Antibody mutations at the BON domain of DR_0888

The target is the BON domain of the uncharacterized protein DR_0888 from Deinococcus radiodurans.

Target sequence: DTSRIAKAVLSAIRGNGELANNPIDVLQSGNSVILRGAVDSDHELRLAEQLARGVQGVSGVDISGLRVAQ

Starting antibody Fv, numbered sequentially along each chain: VH: QVQLQQSGPRLVRPSQTLSLTCAISGDSITSSDLRWSWIRQSPSRGLEWLGRTYYDDEWDDDYAVSVKSRITVNPDTSRNQFTLQLNSVTPEDTALYYCARSDRELFWFGFVFDYWGQGTLVTVSS VL: QSALTQPASVSGSPGQSITISCTGTSSDTKRMFFISWYQQHPDKAPKVLLYEVSKRPSGVSSRFSGSKSGNTASLTISGLQAEDQADYHCSSPLNNRSAVFGGGTKLTVL

Structure prediction before any mutation:
Amino acid sequence: DTSRIAKAVLSAIRGNGELANNPIDVLQSGNSVILRGAVDSDHELRLAEQLARGVQGVSGVDISGLRVAQ
Amino acid sequence: QVQLQQSGPRLVRPSQTLSLTCAISGDSITSSDLRWSWIRQSPSRGLEWLGRTYYDDEWDDDYAVSVKSRITVNPDTSRNQFTLQLNSVTPEDTALYYCARSDRELFWFGFVFDYWGQGTLVTVSS
Amino acid sequence: QSALTQPASVSGSPGQSITISCTGTSSDTKRMFFISWYQQHPDKAPKVLLYEVSKRPSGVSSRFSGSKSGNTASLTISGLQAEDQADYHCSSPLNNRSAVFGGGTKLTVL
């Protein structure tokens, strides 16, 4: 149960065609999630954050570990 | 302290199933941050990650696309070990097989392998 | 599918610095942030030297350093020693479910 929210967030990311092939990992800290990895653009960064916030039970999203590829 | 000890047959006939076992000491296979992988090495293809199993509130697995239709990695919690089964082998599956550990807490994604078994050379030949 | 390309071999003399490259496809710069490097002596399992491009695990000599630019990562070995003669492999995740290795580079110390 300690990782259930993170798994749901990861599932949402994997189900999105723009993000599915990015190296993105999701860790759980209480009811918050930490996203880490890399995306191709600021659009993808915002999309990942929005998907994570939309998952039931998520109270916070930390995207500081996501890097945007140049 | 952490040791991965491999066992299994070294000769397998074409079309049969390759089965190998990796016994873990110094760690628990159910540690939620640890990932348990099989990797093989051949002269023609170099190192190839094949698949992994791990426990994080439930068992999950990931497999390389190239073998996904033929591979299973099974945990055995009572013996603290995990197995590789690779079905319908051909001579192209001849390789040196390794089991390996990663720690997802330290290594993002759990794909940096800090402990390896001793290797098992498996020959697929009639 | 996605390959990491390494030179087949490199050589150097004791005391020199050498660099081994690892190049992804031009569309794969995002995964190059997560390149790891392994050293493999004959008849031994690989040993991790670097992860996340340039981070060294405890016990790995500072003679090993790493960098990246775009879709190419580099391992640099300074103060080359005879014991550095080995195969070197790069690796990266493809996504959070799979990983790939480069073809390997044989380093010969002359």

All structures and outcomes below are a structural model's predictions, plausible but untested by experiment.

The first mutant combines heavy-chain Asp57→Gly and Trp108→Val with light-chain Phe34→Leu. In the starting design, our first incumbent, Asp57 hydrogen-bonds to target Thr2 and Ser3, Trp108 lies against target Arg36 and Gly37, and Phe34 touches target Pro23, Gly37 and Ala38. Predicted binding is essentially unchanged, so the incumbent stays. Glycine makes no lasting contact, valine keeps only target Arg36, and leucine only target Pro23. The lost contacts may matter little, or opposing effects may cancel.

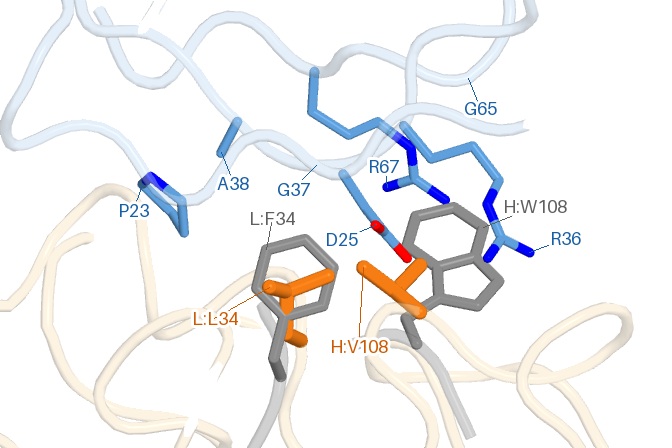
Heavy-chain Trp108→Val and light-chain Phe34→Leu near target Pro23, Arg36 and Gly37, with old side chains gray, new ones orange and target residues blue. These views use one predicted model apiece and draw its polar contacts as dashes; the description keeps to bonds found in a majority of the models.

The next mutant carries heavy-chain Arg104→Thr with light-chain Phe33→Ile and Phe34→Tyr. Arg104, in CDR-H3, forms a salt bridge with target Asp25 and hydrogen bonds with target Val26 and Arg36. The CDR-L1 phenylalanines together cover target Pro23, Gly37, Ala38, Arg67 and Ala69. Predicted binding is greatly reduced. The antibody cannot be placed reliably, so its new contacts are unknown. Losing the salt bridge is one plausible cause.

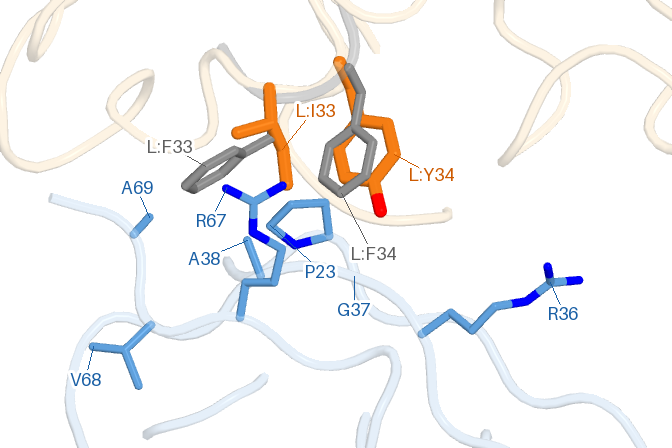
Light-chain Phe33→Ile and Phe34→Tyr near target Pro23, Ala38 and Arg67.

Heavy-chain Glu58→Asp shortens a CDR-H2 side chain that pairs with Lys7 on a target helix. This leaves predicted binding about the same. The aspartate only grazes the lysine, while heavy-chain Asp62 gains a salt bridge to target Arg14, which may compensate.

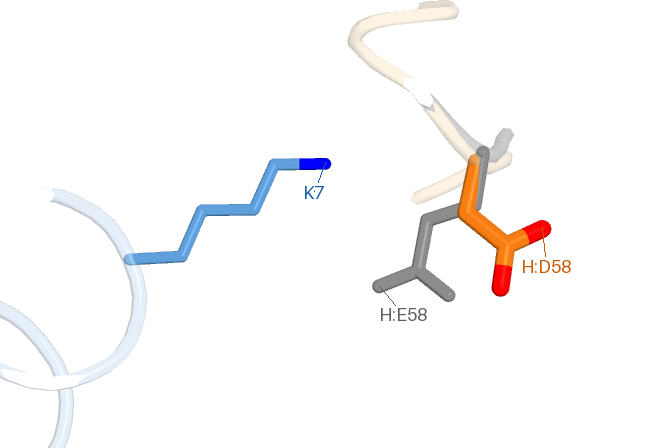
Heavy-chain Glu58→Asp beside target Lys7.

Heavy-chain Phe109→Lys replaces a CDR-H3 residue that rests on target Pro23, Ile24 and Asp25 and hydrogen-bonds to that aspartate through its backbone. The result is a large reduction in predicted binding. Lysine forms a salt bridge with target Asp25, but gives up the packing against Pro23 and Ile24 and approaches the target's positive Arg14. The ion pair probably cannot repay the lost nonpolar contact and added repulsion.

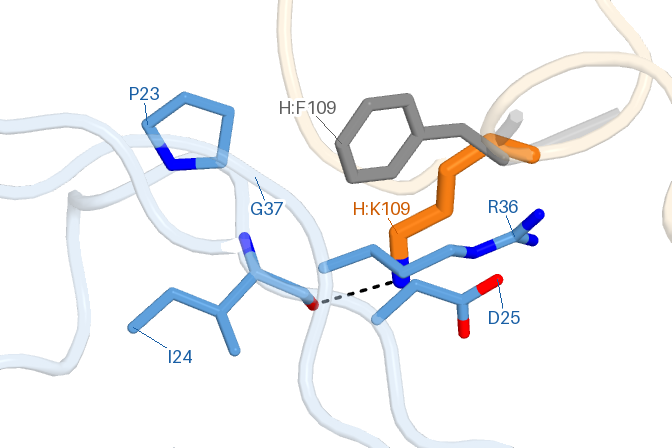
Heavy-chain Phe109→Lys beside target Pro23, Ile24 and Asp25.

Heavy-chain Phe109→Tyr adds a hydroxyl to the same ring over target Pro23, Ile24 and Asp25. Predicted binding is reduced. Tyrosine retains the packing and hydrogen-bonds to the backbone of this stretch, so the contacts do not explain the decline. Perhaps removing the hydroxyl from water costs more than those bonds return.

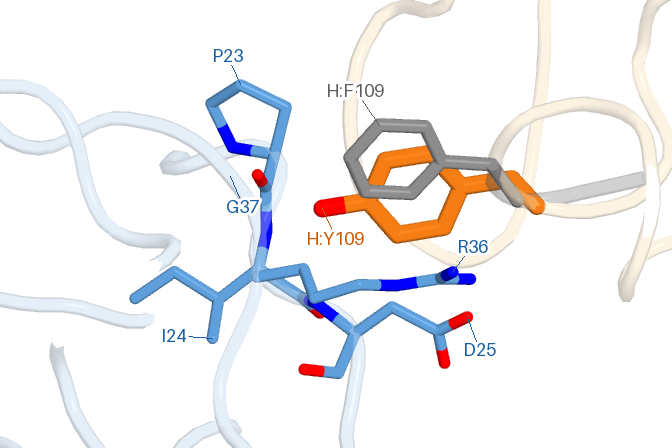
Heavy-chain Phe109→Tyr beside target Pro23, Ile24 and Asp25.

Heavy-chain Asp60→Glu and Trp108→Val come next, together with light-chain Phe33→Glu. Asp60 has no stable target partner, Trp108 touches target Arg36 and Gly37, and Phe33 touches target Ala38, Arg67 and Ala69. Predicted binding is improved, and this mutant becomes the incumbent. The longer Glu60 forms a salt bridge with target Lys7, as heavy-chain Glu58 loses its own. Val108 still meets target Arg36. Glu33 preserves the ring's contacts and adds a salt bridge to target Arg67 and a hydrogen bond to the backbone of target Gln70. Better charge pairing is a likely reason, although no mutation is isolated.

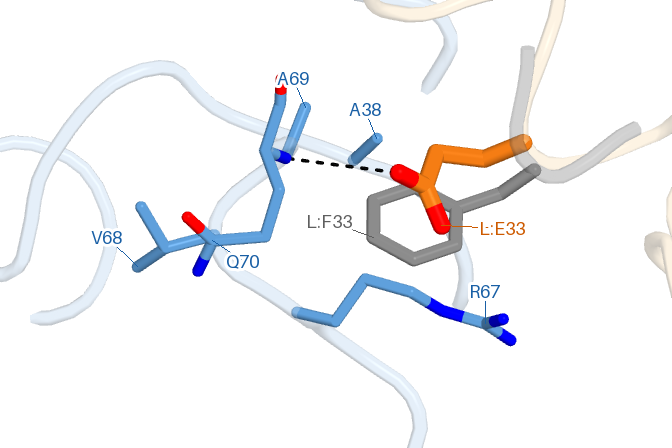
Light-chain Phe33→Glu among target Ala38, Arg67, Ala69 and Gln70.

Another mutant joins heavy-chain Glu105→Asn to light-chain Glu33→Phe and Asn96→Ser. The backbone of Glu105 bonds to target Arg36, Glu33 pairs with target Arg67, and Asn96, in CDR-L3, hydrogen-bonds to target Arg14 and the Ile24 backbone. Predicted binding holds roughly steady, and the incumbent remains. Asn105 keeps the backbone bond, Ser96 reaches target Arg14, and Phe33 packs without a salt bridge. That bridge may therefore be dispensable, unless other changes mask its loss, such as a new one between heavy-chain Asp57 and target Lys7.

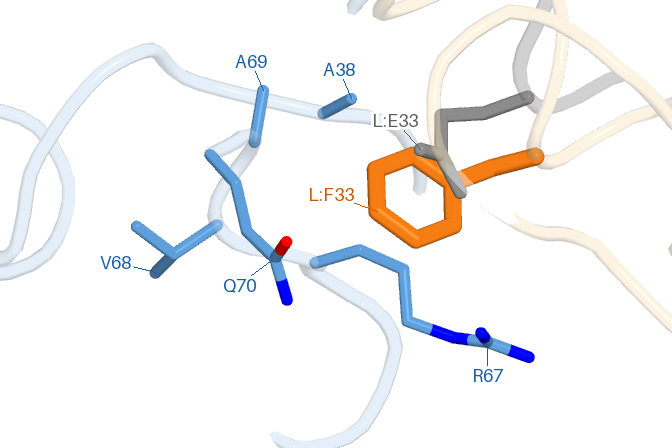
Light-chain Glu33→Phe among target Ala38, Arg67, Val68 and Ala69.

Heavy-chain Phe109→Leu is paired with light-chain Asn96→Ser. The phenylalanine covers target Pro23 through Asp25, and the asparagine bonds to target Arg14 and Ile24. Predicted binding is slightly improved, and both mutations enter the incumbent. Leucine keeps the packing and the backbone bond to target Asp25, while serine engages target Arg14 through both side chain and backbone. Unlike lysine or tyrosine, leucine brings no polar group to its patch, which may explain why it fits, but either mutation could supply the gain.

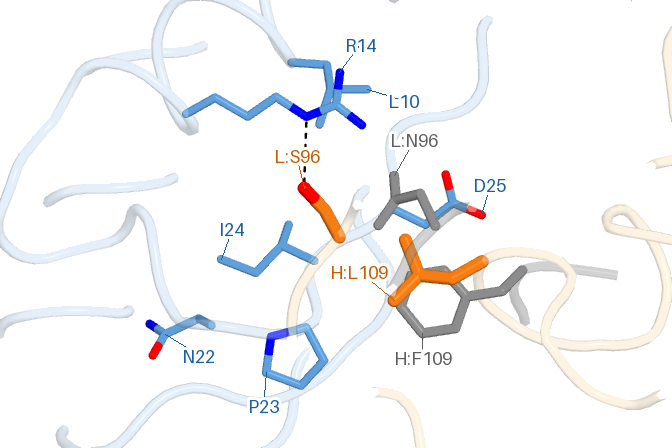
Heavy-chain Phe109→Leu and light-chain Asn96→Ser near target Arg14, Pro23, Ile24 and Asp25.

Light-chain Ser96→Asp puts an acid where serine hydrogen-bonds to target Arg14. Predicted binding is effectively unchanged, so serine stays. A salt bridge forms, but light-chain Thr29 and Pro93 lose contact with target Gln70 and Pro23, respectively. A neutral hydrogen bond seems to serve this arginine about as well as a charge.

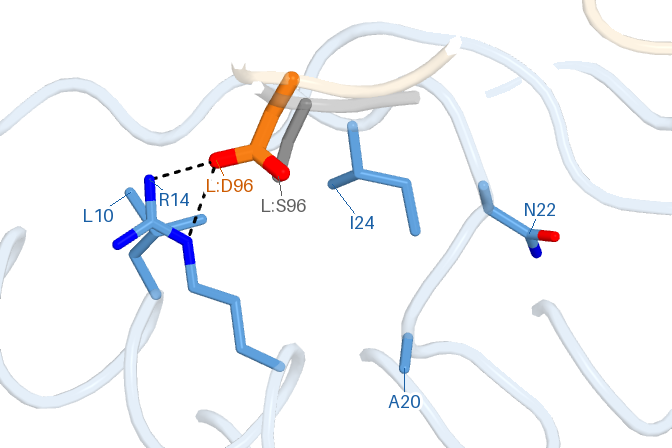
Light-chain Ser96→Asp near target Leu10, Arg14 and Ala20.

Light-chain Phe34→Leu, now alone, removes a ring that touches target Gly37, Ala38 and Arg67 in the incumbent. The mutation improves predicted binding and is carried forward. Leucine settles against target Pro23 and Gly37, and neighboring light-chain Glu33 regains contact with target Ala69. The smaller, branched side chain probably fits better between these target loops. In the first mutant, the accompanying mutations or different surroundings may have hidden this benefit.

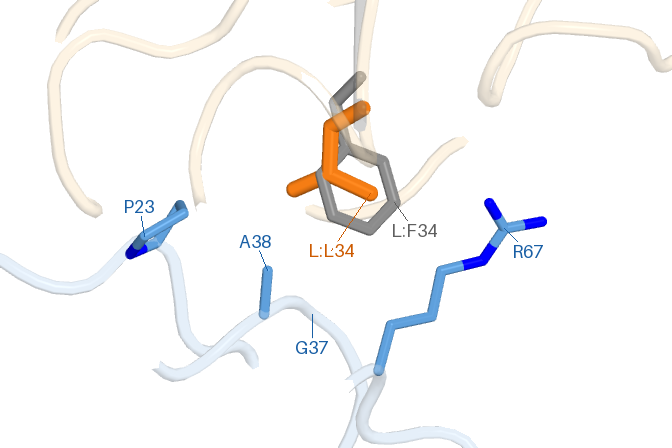
Light-chain Phe34→Leu among target Pro23, Gly37, Ala38 and Arg67.

Light-chain Lys30→His and Arg31→Asp alter adjacent CDR-L1 residues. Lys30 lies along target Asn22, Pro23, Ala38 and Val39 and forms a salt bridge with target Asp40, while Arg31 leans on target Pro23. There is little change in predicted binding, and neither mutation is kept. Histidine covers the same surface and hydrogen-bonds to target Asn21, Asn22 and Asp40, whereas Asp31 hardly reaches the proline. The hydrogen bonds may stand in for the lost salt bridge.

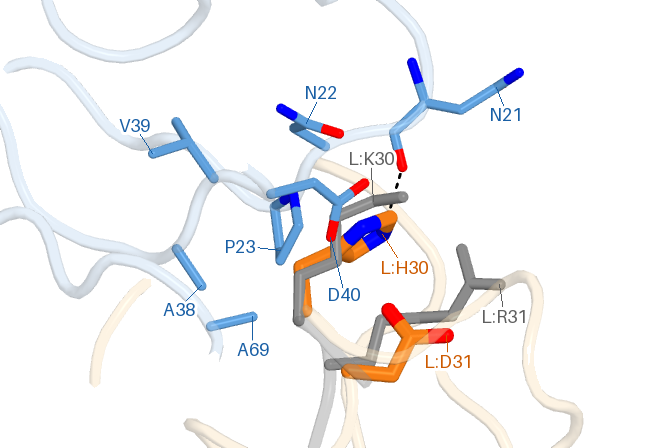
Light-chain Lys30→His and Arg31→Asp near target Asn22, Pro23 and Asp40.

Heavy-chain Asp56→Gln neutralizes a CDR-H2 residue that hydrogen-bonds to target Ser3 and, through its backbone, to target Lys7. Predicted binding stays about level with the incumbent, which is retained. Glutamine touches both residues and keeps the backbone bond but loses the bond to the serine. The negative charge here appears unnecessary.

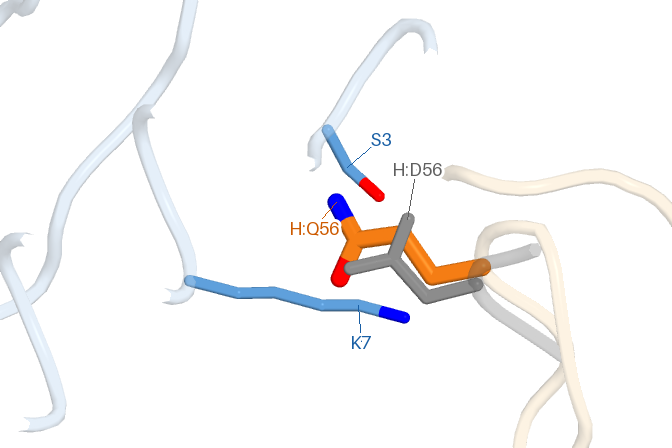
Heavy-chain Asp56→Gln beside target Ser3 and Lys7.

Light-chain Ser96→Asp is tried with light-chain Leu34 now in place, again replacing a hydrogen-bond partner of target Arg14. Predicted binding is much the same, and serine remains. The salt bridge reappears, while heavy-chain Leu109 loses target Ile24 and light-chain Pro93 loses target Pro23. In both settings, lost packing may offset the added attraction.

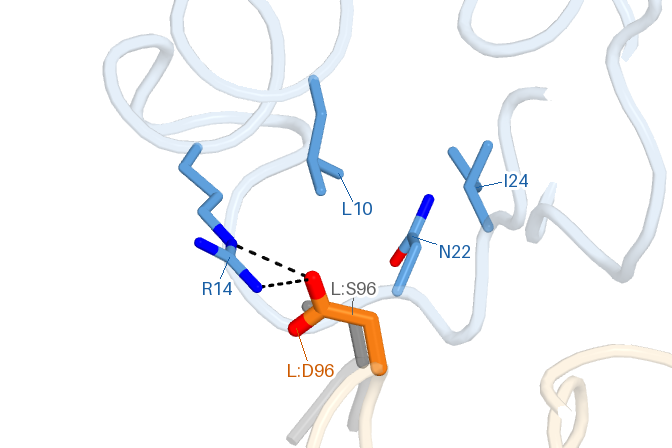
Light-chain Ser96→Asp near target Arg14, Asn22 and Ile24.

Heavy-chain Val108→Arg and Leu109→Phe are combined with light-chain Pro93→Val. Val108 touches target Arg36, Leu109 covers target Pro23 through Asp25, and Pro93 meets target Pro23. Predicted binding is sharply reduced. Arg108 sits near the like charges of target Arg36 and Arg67, Phe109 lacks the backbone bond to target Asp25, and Val93 keeps the proline's contact. Repulsion is a likely contributor, although removing proline could also alter the shape of CDR-L3.

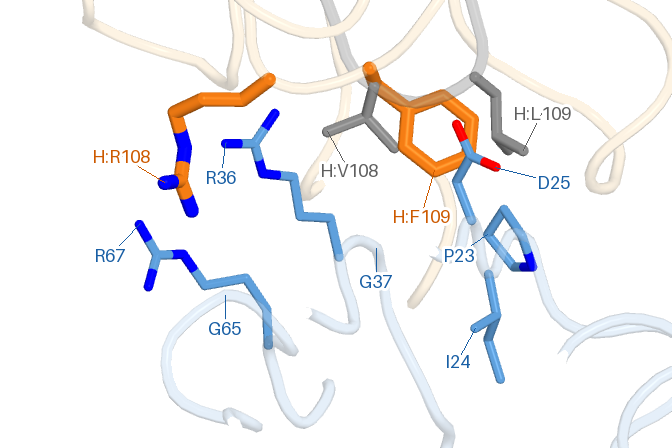
Heavy-chain Val108→Arg and Leu109→Phe near target Pro23, Asp25, Arg36 and Arg67.

Heavy-chain Glu60→Asp and Leu109→Phe, with light-chain Leu34→Phe, restore starting residues. Glu60 pairs with target Lys7, Leu109 rests on target Pro23 through Asp25, and Leu34 touches target Pro23 and Gly37. Together the mutations greatly reduce predicted binding. Asp60 loses the salt bridge and Phe34 retains only target Gly37, while Phe109 keeps the leucine's contacts. This agrees with the earlier gains and suggests that reach and fit matter, without showing each mutation's share.

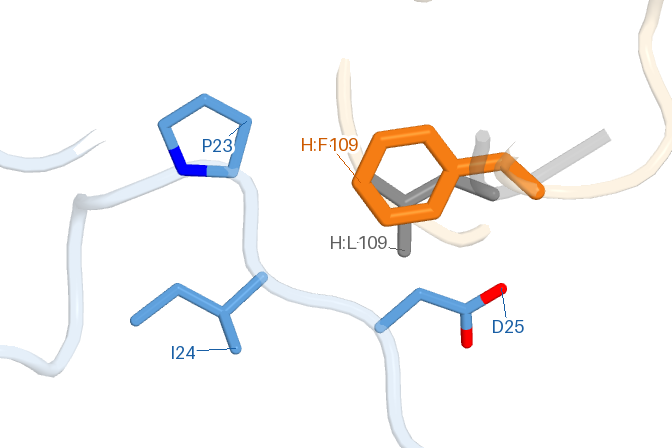
Heavy-chain Leu109→Phe beside target Pro23, Ile24 and Asp25.

Heavy-chain Arg104→Trp accompanies light-chain Asn95→Trp. Arg104 pairs with target Asp25, bonds to target Val26 and Arg36, and touches target Leu27, while Asn95 meets target Asn21. Predicted binding is strongly reduced. Both tryptophans make contact, but Trp104 loses the salt bridge and the bond to the target Val26 backbone, and CDR-H2 loses hydrogen bonds to target Ser3. Bulk seems a poor substitute for the arginine's polar contacts, though Trp95 may contribute too.

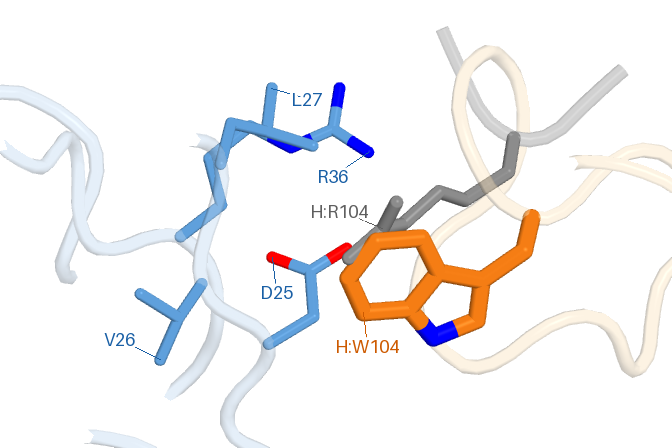
Heavy-chain Arg104→Trp beside target Asp25, Val26, Leu27 and Arg36.

The best design overall is the incumbent carrying heavy-chain Asp60→Glu, Trp108→Val and Phe109→Leu with light-chain Phe33→Glu, Phe34→Leu and Asn96→Ser. Its predicted binding is greatly improved over the start, and its interface is modelled with confidence.

Final sequence: VH: QVQLQQSGPRLVRPSQTLSLTCAISGDSITSSDLRWSWIRQSPSRGLEWLGRTYYDDEWEDDYAVSVKSRITVNPDTSRNQFTLQLNSVTPEDTALYYCARSDRELFVLGFVFDYWGQGTLVTVSS VL: QSALTQPASVSGSPGQSITISCTGTSSDTKRMELISWYQQHPDKAPKVLLYEVSKRPSGVSSRFSGSKSGNTASLTISGLQAEDQADYHCSSPLNSRSAVFGGGTKLTVL

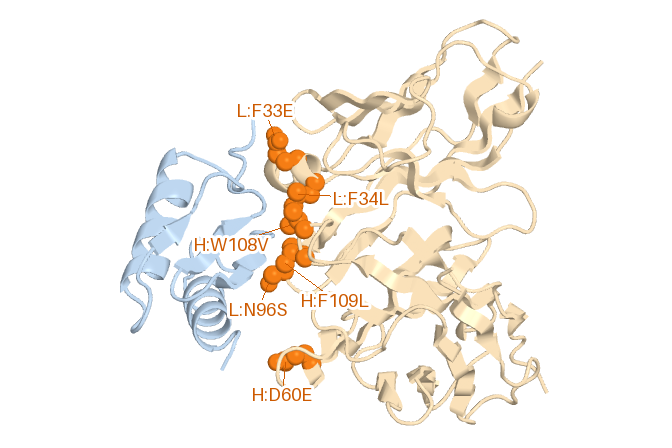
The whole final complex, with the target pale blue, the antibody pale orange and side chains that differ from the start as orange spheres.

The predictions favor a nonpolar center around target Pro23, with leucine at light-chain position 34 and, less certainly, leucine over phenylalanine at heavy-chain 109. Beside it, they favor keeping heavy-chain Arg104 opposite target Asp25, although this arginine is only ever replaced alongside other residues. Around the center, the favored design meets positive target residues with acids long enough to reach them: heavy-chain Glu60 for Lys7, and light-chain Glu33 and Glu52 for Arg67. The evidence for needing Glu33 is weak, and Glu52 is never varied.

Other positions appear more tolerant. Valine suffices at heavy-chain 108, serine or aspartate at light-chain 96 can serve target Arg14, and lysine or histidine at light-chain 30 can engage target Asp40. The predictions argue against lysine or tyrosine at heavy-chain 109, against restoring the ring at light-chain 34, and probably against a positive charge at heavy-chain 108, near target Arg36 and Arg67. They give no reason to trade existing packing for an extra salt bridge.